Antibody variants against the ferredoxin of a naphthalene dioxygenase system

The target is the ferredoxin component of the naphthalene 1,2-dioxygenase/salicylate 5-hydroxylase systems.

Target sequence: MSKWIYALQAEQLPEGKTSAVKVGGQSILLARVAGHVYALHNECPHLGCPLHRGRLDGFLLQCPCHDWVFDLRSGEFTIAPEIKIPVFPVREERGEILLKTGGE

Starting Fv, with heavy chain (HC) and light chain (LC) each numbered sequentially: VH: EVQLVQSGAEVKKPGASVKVSCKASGYTFTSSVIHWVRQAPGQGLEWIGYILPFMGVTTYRRKFQGRVTMTADTSTSTVYMELSSLRSEDTAVYYCARFGLGITRGFGFDYWGQGTLVTVSS VL: DVQVTQSPSSLSASVGDRVTITCRSSQSLVGGNGKYRLSWYLHKPGKAPQLLIYEASNRASGVPDRFSGSGSGTDFTLTISSLQPEDFATYYCQQSISTPLTFGQGTKVEIK

Predicted starting complex, target first:
């Protein structure tokens, strides 16, 4: 049984911005796009670069190291969709961003 | 300067296999995806599939599944496409092509190899 | 699978003519950044294809400004504003929203 875990105050993640948080021993990228929060594993599958330092364009996130581009909604690498970054369920309640980081 | 240099023309009998090479230079080989596209005489461009050299991940168009194998050798920055059980309709020019990276240059084949003619005849 | 269909299959035109080629997709080509995953290529016999337009409307580096792309959703157009002798070629549209990547069947442009 998975549970919702506190990640970040909502006011700390403005529209169009990213942040890295540690939840359950994992580094997680958070991004706010079009009013919604997305959560992904904060590691580019190429060489492990921290994705929160990347560039956003709509739902697209460009890794800062080697320009791999991922869709925040699916975690898919845009030019080789079989490569995916793990995505996590997110909700926002009472000014807090909450995550589920694993299935139990 | 980005370059993709392919192996030379080949003539094969029906039922044989062919392995075409594509040597990349002028960019970080493991950061990009290499696609293969062919054109039979009098026909349009046909996408075959791609390989991500870093991980060896491949995707093939369904009609080639089971007959095509793509591999990469990162030590030589070379991608290979092997097509087996050749038929006369596999006669074509085979191209390797790089799909562009990054938000500003992505979503198109920005560099192509010179092409490799494969002729399948009895 | 996403299909793209070009029209016309061929055309003949004179130097200086405005040429228009259309490409229709079976599904929307809009990507995650709101732009369209549609590219155009020029292909001459004996040469590799050349990227002309990406994301429906962006000219690739070194491509003359007489080439332009437009369209949205499922309907796209390549325009050559004033045809030159070197523009004799076959033109292809190509979608990259999903695999398998697919090309239009091609439009052969012949100079009279």
């Amino acid at each position: 049984m998975s549970k919702w875990i506190y990640a970040l105050q909502a006011e700390q993640l403005p529209e169009g911005k990213t942040s890295a948080v540690k939840v359950g021993g994992q580094s997680i990228l958070l991004a706010r796009v079009a009013g919604h929060v997305y959560a992904l594993h904060n590691e580019c599958p190429h060489l492990g670069c921290p994705l929160h330092r990347g560039r956003l364009d709509g739902f697209l996130l460009q890794c800062p190291c080697h320009d791999w581009v991922f869709d925040l909604r699916s975690g898919e690498f845009t030019i080789a969709p079989e490569i995916k970054i793990p995505v996590f369920p997110v909700r926002e309640e009472r000014g807090e961003i909450l995550l589920k980081t694993g299935g139990e | 300067e980005v370059q993709l240099v392919q192996s030379g023309a080949e003539v094969k009998k029906p039922g044989a296999s062919v392995k075409v090479s594509c040597k990349a230079s002028g960019y970080t080989f493991t950061s990009s995806v290499i696609h293969w596209v062919r054109q039979a005489p009098g026909q349009g461009l046909e996408w075959i599939g791609y390989i991500l050299p870093f991980m060896g991940v491949t995707t093939y168009r369904r009609k080639f599944q089971g007959r095509v194998t793509m591999t990469a050798d990162t030590s030589t920055s070379t991608v290979y496409m092997e097509l087996s059980s050749l038929r006369s309709e596999d006669t074509a020019v085979y191209y390797c092509a790089r799909f562009g990276l990054g938000i500003t240059r992505g979503f198109g084949f920005d560099y192509w190899g010179q092409g490799t003619l494969v002729t399948v005849s009895s | 699978d996403v299909q793209v269909t070009q029209s016309p299959s061929s055309l003949s035109a004179s130097v200086g003519d405005r040429v228009t080629i259309t490409c229709r997709s079976s599904q929307s080509l809009v990507g995650g950044n709101g732009k369209y995953r549609l590219s155009w290529y020029l292909h001459k016999p004996g040469k590799a294809p050349q990227l002309l337009i990406y994301e429906a409307s962006n000219r690739a580096s070194g491509v003359p400004d007489r080439f332009s792309g437009s369209g949205s959703g499922t309907d796209f157009t390549l325009t050559i504003s004033s045809l030159q002798p070197e523009d004799f070629a076959t033109y292809y549209c190509q979608q990259s929203i999903s695999t398998p990547l697919t090309f239009g069947q091609g439009t052969k442009v012949e100079i009279k």

All structures and all effects of sequence changes described here come from computational prediction rather than measurement.

The first variant, HC T59→Y, ranks lower than the starting design. The threonine, in CDR-H2, hydrogen bonds to target E82, whereas tyrosine only grazes that glutamate. HC L101 picks up packing against target I79, and HC I103 against target R55, but these apparently do not make up for the lost bond.

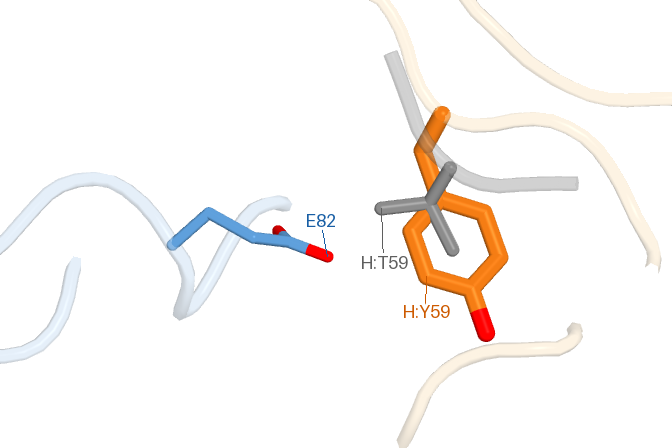
HC T59→Y beside target E82, with the old side chain in gray, the new one in orange and the target in blue. Throughout, dashed lines are the polar contacts of just the one model drawn; the text counts only contacts that most of the models share.

With HC S31→F, predicted binding is much weaker. The backbone of this CDR-H1 serine hydrogen bonds to target W68, and with phenylalanine the antibody cannot be placed reliably on the target. A large hydrophobic ring may be hard to accommodate where the backbone approaches so closely.

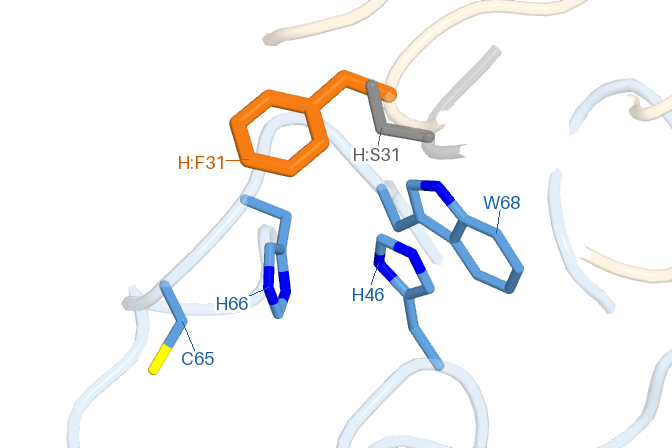
HC S31→F with target H46, C65, H66 and W68.

HC L101→S is predicted to boost binding, and it becomes the current lead. Leucine at this CDR-H3 position only brushes target H66, D67 and I79. Serine rests against I79, and HC F107 now reaches that residue too, which suggests that removing the branched side chain lets the loop settle around it.

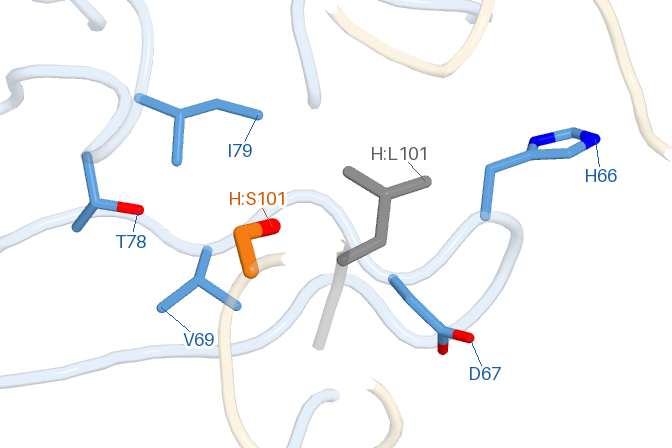
HC L101→S with target H66, D67, V69, T78 and I79.

At the same position, HC S101→R ranks far lower than the current lead. Arginine makes a hydrogen bond to the backbone of target H66, but both it and HC F107 give up packing against target I79. The new bond seems a poor exchange for that packing, and serine stays.

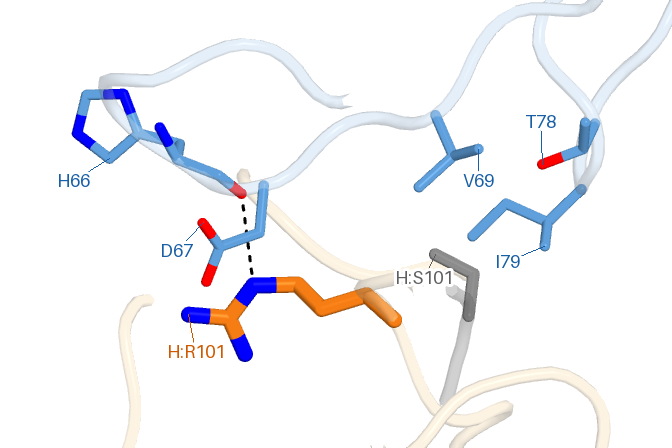
HC S101→R with target H66, D67, V69, T78 and I79.

For HC F99→Y + LC R37→L, predicted binding is greatly reduced. In the current lead, HC F99 lies against target I79, while LC R37, in CDR-L1, skims target L60 and T78. The variant has no dependable binding geometry, and this pairing cannot tell us which change is responsible.

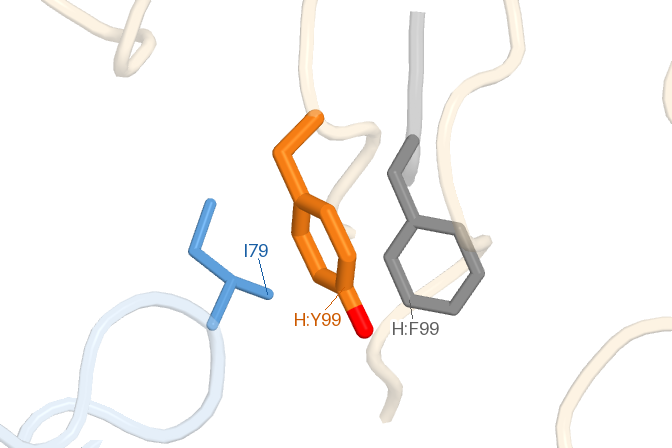
HC F99→Y beside target I79.

LC R37→M, made alone, also ranks far lower. The arginine's light contact with target L60 and T78 does little to explain this, and the methionine complex is too uncertain to interpret. Both variants that put a hydrophobic residue here fare badly, so the arginine may support the loop or complement the acidic target surface.

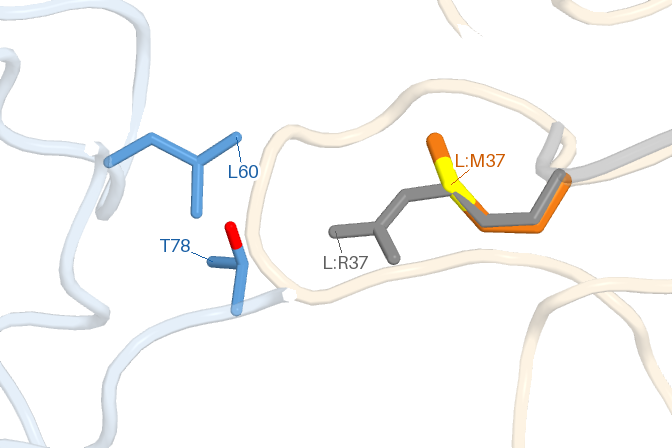
LC R37→M, overlaid on the current lead's pose, with target L60 and T78.

HC I103→S is predicted to diminish binding sharply. This CDR-H3 isoleucine lies across the target strand residues R55, D57 and Q62, and its backbone hydrogen bonds to Q62. Serine yields no trustworthy pose. Although those target residues are polar, their side-chain carbons offer a packing surface that serine is probably too small to cover.

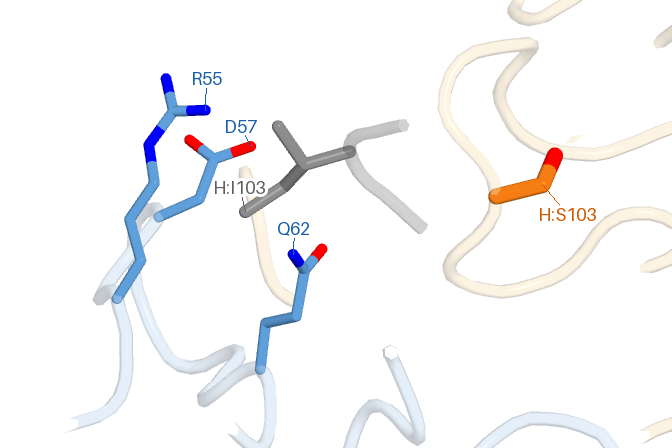
HC I103→S, overlaid on the current lead's pose, with target R55, D57 and Q62.

Next door, HC T104→R gives weaker predicted binding. Threonine makes only marginal contact with target Q62 and D67, while arginine brings its positive charge close to target R55. HC R105 gains a salt bridge to target D67, but the repulsion plausibly outweighs it.

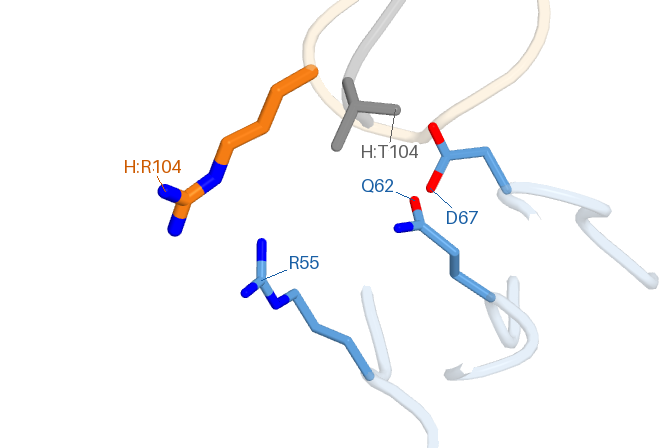
HC T104→R with target R55, Q62 and D67.

With HC S101→H, predicted binding is improved, and this variant takes over as the current lead. Histidine keeps the serine's packing against target I79, adds contact with W68 and hydrogen bonds to the backbone of D67. Unlike arginine, it reaches the target backbone without letting go of I79, which may be why it suits this site.

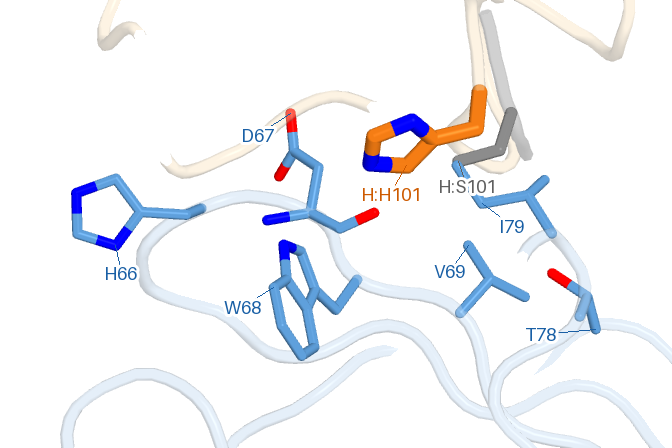
HC S101→H with target H66, D67, W68, V69, T78 and I79.

HC G102→Q ranks far lower. In the current lead, the glycine has only glancing contact with target Q62, D67 and V69. Glutamine packs against D67 and hydrogen bonds to it, and HC I103 gains contact with target V69. These added contacts do not explain the result; perhaps the loop needs a backbone conformation that glycine adopts more easily.

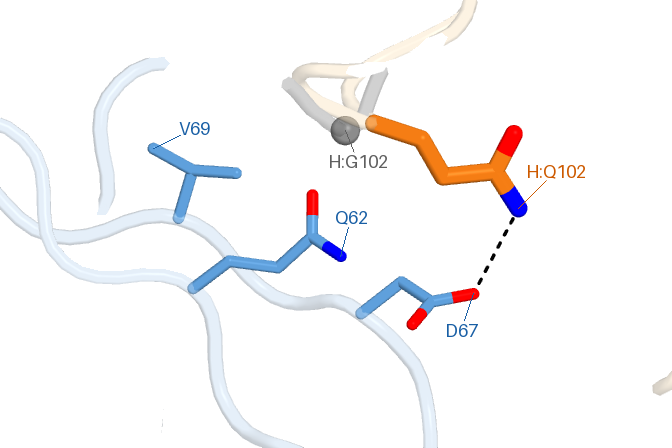
HC G102→Q with target Q62, D67 and V69.

Predicted binding is much weaker for LC N33→D. The CDR-L1 asparagine hydrogen bonds to target D57 and sits against both D57 and L60, whereas the variant has no well-defined placement. Aspartate has nearly the same shape, so the likely trouble is chemical: it removes a hydrogen bond donor and would set one carboxylate against another.

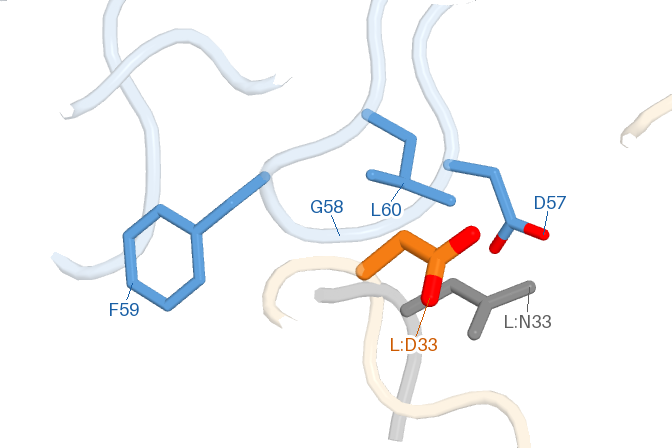
LC N33→D, overlaid on the current lead's pose, with target D57, G58, F59 and L60.

The pair HC S31→D + HC F107→Y ranks higher, and both changes join HC H101 in the current lead. Aspartate preserves the backbone hydrogen bond to target W68 and adds packing against H66. Tyrosine, in CDR-H3, stays on target I79 and trades contact with L60 for packing and a hydrogen bond with T78. Either change could account for the gain, since neither is tested alone.

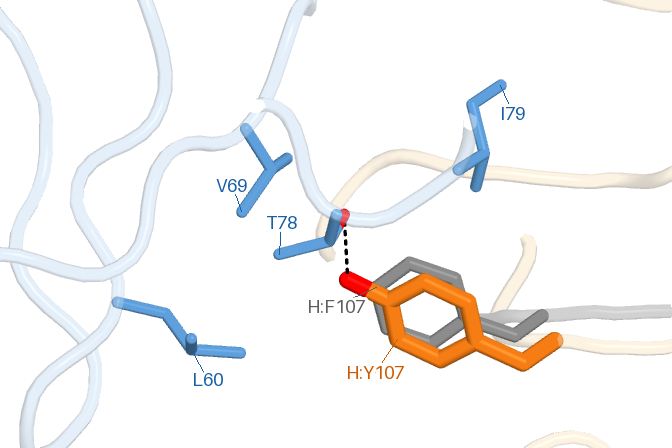
HC F107→Y with target L60, V69, T78 and I79.

HC S32→Y is predicted to diminish binding. The CDR-H1 serine just reaches target I79, and the much larger tyrosine finds no consistent contact with the target. HC D31 does gain a hydrogen bond to target H46, so the contacts leave the decline largely unexplained.

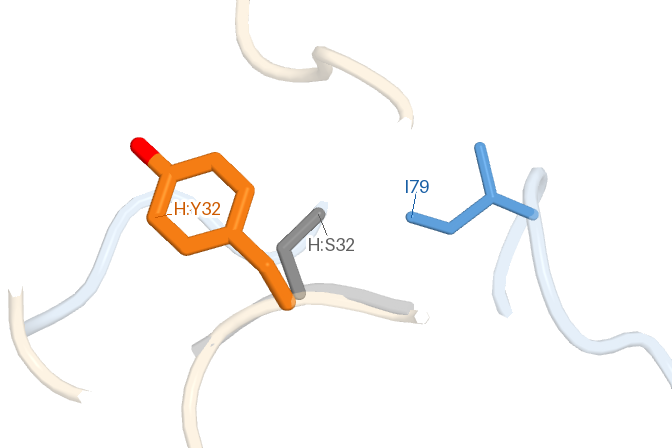
HC S32→Y beside target I79.

With HC T59→V + HC Y107→H, predicted binding is greatly reduced. Valine touches target E82 but lacks the hydroxyl to hydrogen bond with it. Histidine keeps the bond to target T78 but loses the packing against T78 and I79. CDR-H2 contacts also shift, with HC M55 leaving target P45 and HC V57 moving from target E82 to I83. The damage could come from either site or both.

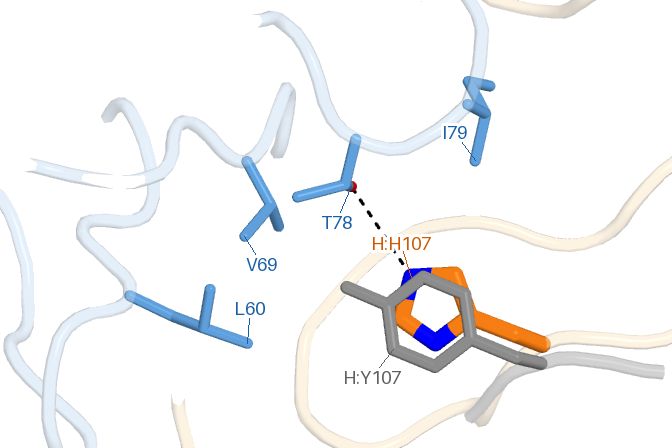
HC Y107→H with target L60, V69, T78 and I79.

HC I103→V ranks lower than the current lead. Valine retains the backbone hydrogen bond and the packing with target Q62, but, one carbon smaller, it no longer covers R55 and D57. Taken with the serine variant, this suggests that the position needs enough hydrophobic reach to span the patch.

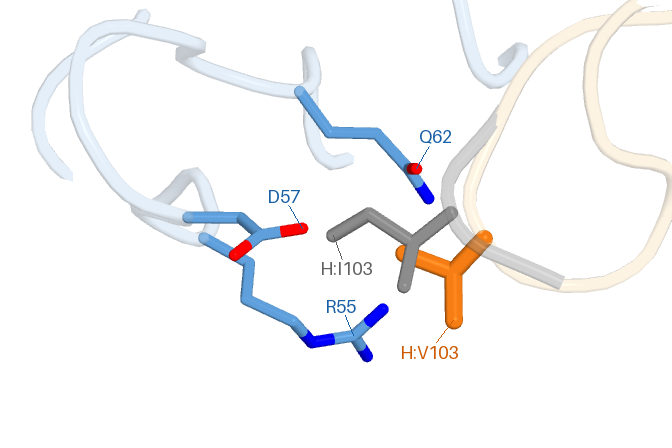
HC I103→V with target R55, D57 and Q62.

For HC D31→E, predicted binding is weaker. Glutamate has the same charge as aspartate, the same packing against target H66 and the same backbone bond to W68. The contacts do not distinguish them, though the longer, more flexible side chain may fit less comfortably.

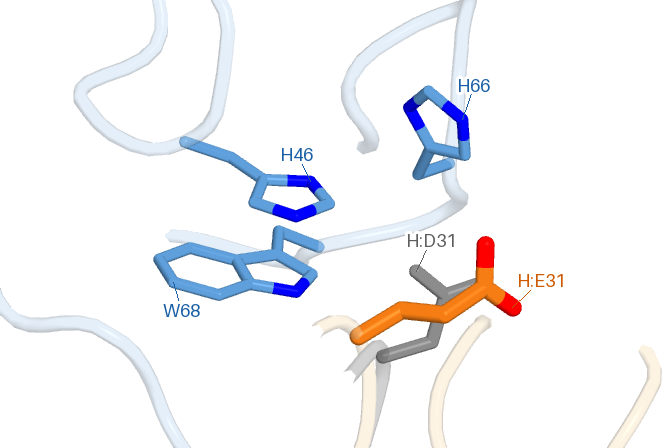
HC D31→E with target H46, H66 and W68.

HC D31→I ranks far lower. Isoleucine keeps the contacts with target H66 and W68 and adds packing against H46, but HC F54 loses its hold on target L47. Alongside the phenylalanine and glutamate results, this points to a preference for a short polar side chain here.

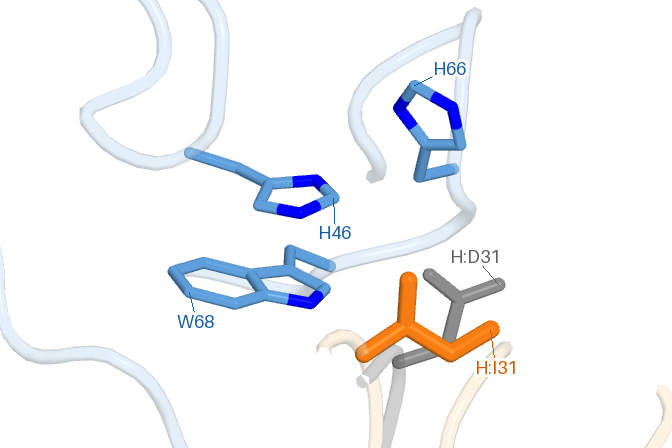
HC D31→I with target H46, H66 and W68.

The best design overall carries HC S31→D + HC L101→H + HC F107→Y. Its predicted binding is much stronger than that of the starting design, and its interface is modelled with confidence.

Its sequence: VH: EVQLVQSGAEVKKPGASVKVSCKASGYTFTDSVIHWVRQAPGQGLEWIGYILPFMGVTTYRRKFQGRVTMTADTSTSTVYMELSSLRSEDTAVYYCARFGHGITRGYGFDYWGQGTLVTVSS VL: DVQVTQSPSSLSASVGDRVTITCRSSQSLVGGNGKYRLSWYLHKPGKAPQLLIYEASNRASGVPDRFSGSGSGTDFTLTISSLQPEDFATYYCQQSISTPLTFGQGTKVEIK

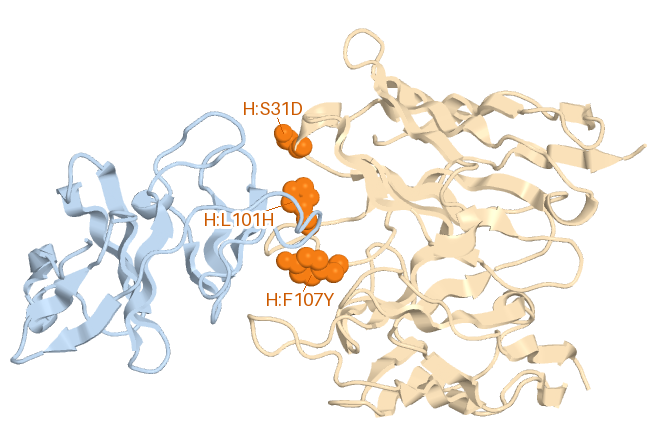
The whole final complex, with the target in pale blue, the antibody in pale orange and the changed side chains HC D31, H101 and Y107 as orange spheres.

The predictions favor a binder that surrounds target I79, here with HC V33, F99, H101 and Y107. Histidine is the best residue tried at HC 101, combining that packing with a hydrogen bond to the target backbone. Tyrosine at HC 107 likewise both packs and bonds, although its benefit is seen only together with HC D31. Nearby, the hydrophobic HC L52, F54 and M55 cover target W68 and its neighbors, but no variant tests them.

Elsewhere, the predictions favor a short polar residue at HC 31, a threonine hydroxyl at HC 59 for target E82, glycine at HC 102, and the full reach of isoleucine at HC 103. On the light chain, where the LC G32 backbone pairs with that of target F59, they favor a neutral hydrogen bond donor at LC 33 facing target D57, and keeping LC R37.

They disfavor bulky side chains at HC 31 and 32, positive charge beside target R55, negative charge beside target D57, and changes that sacrifice packing on target I79. An extra hydrogen bond is not enough in itself, since several variants gain one and still rank lower.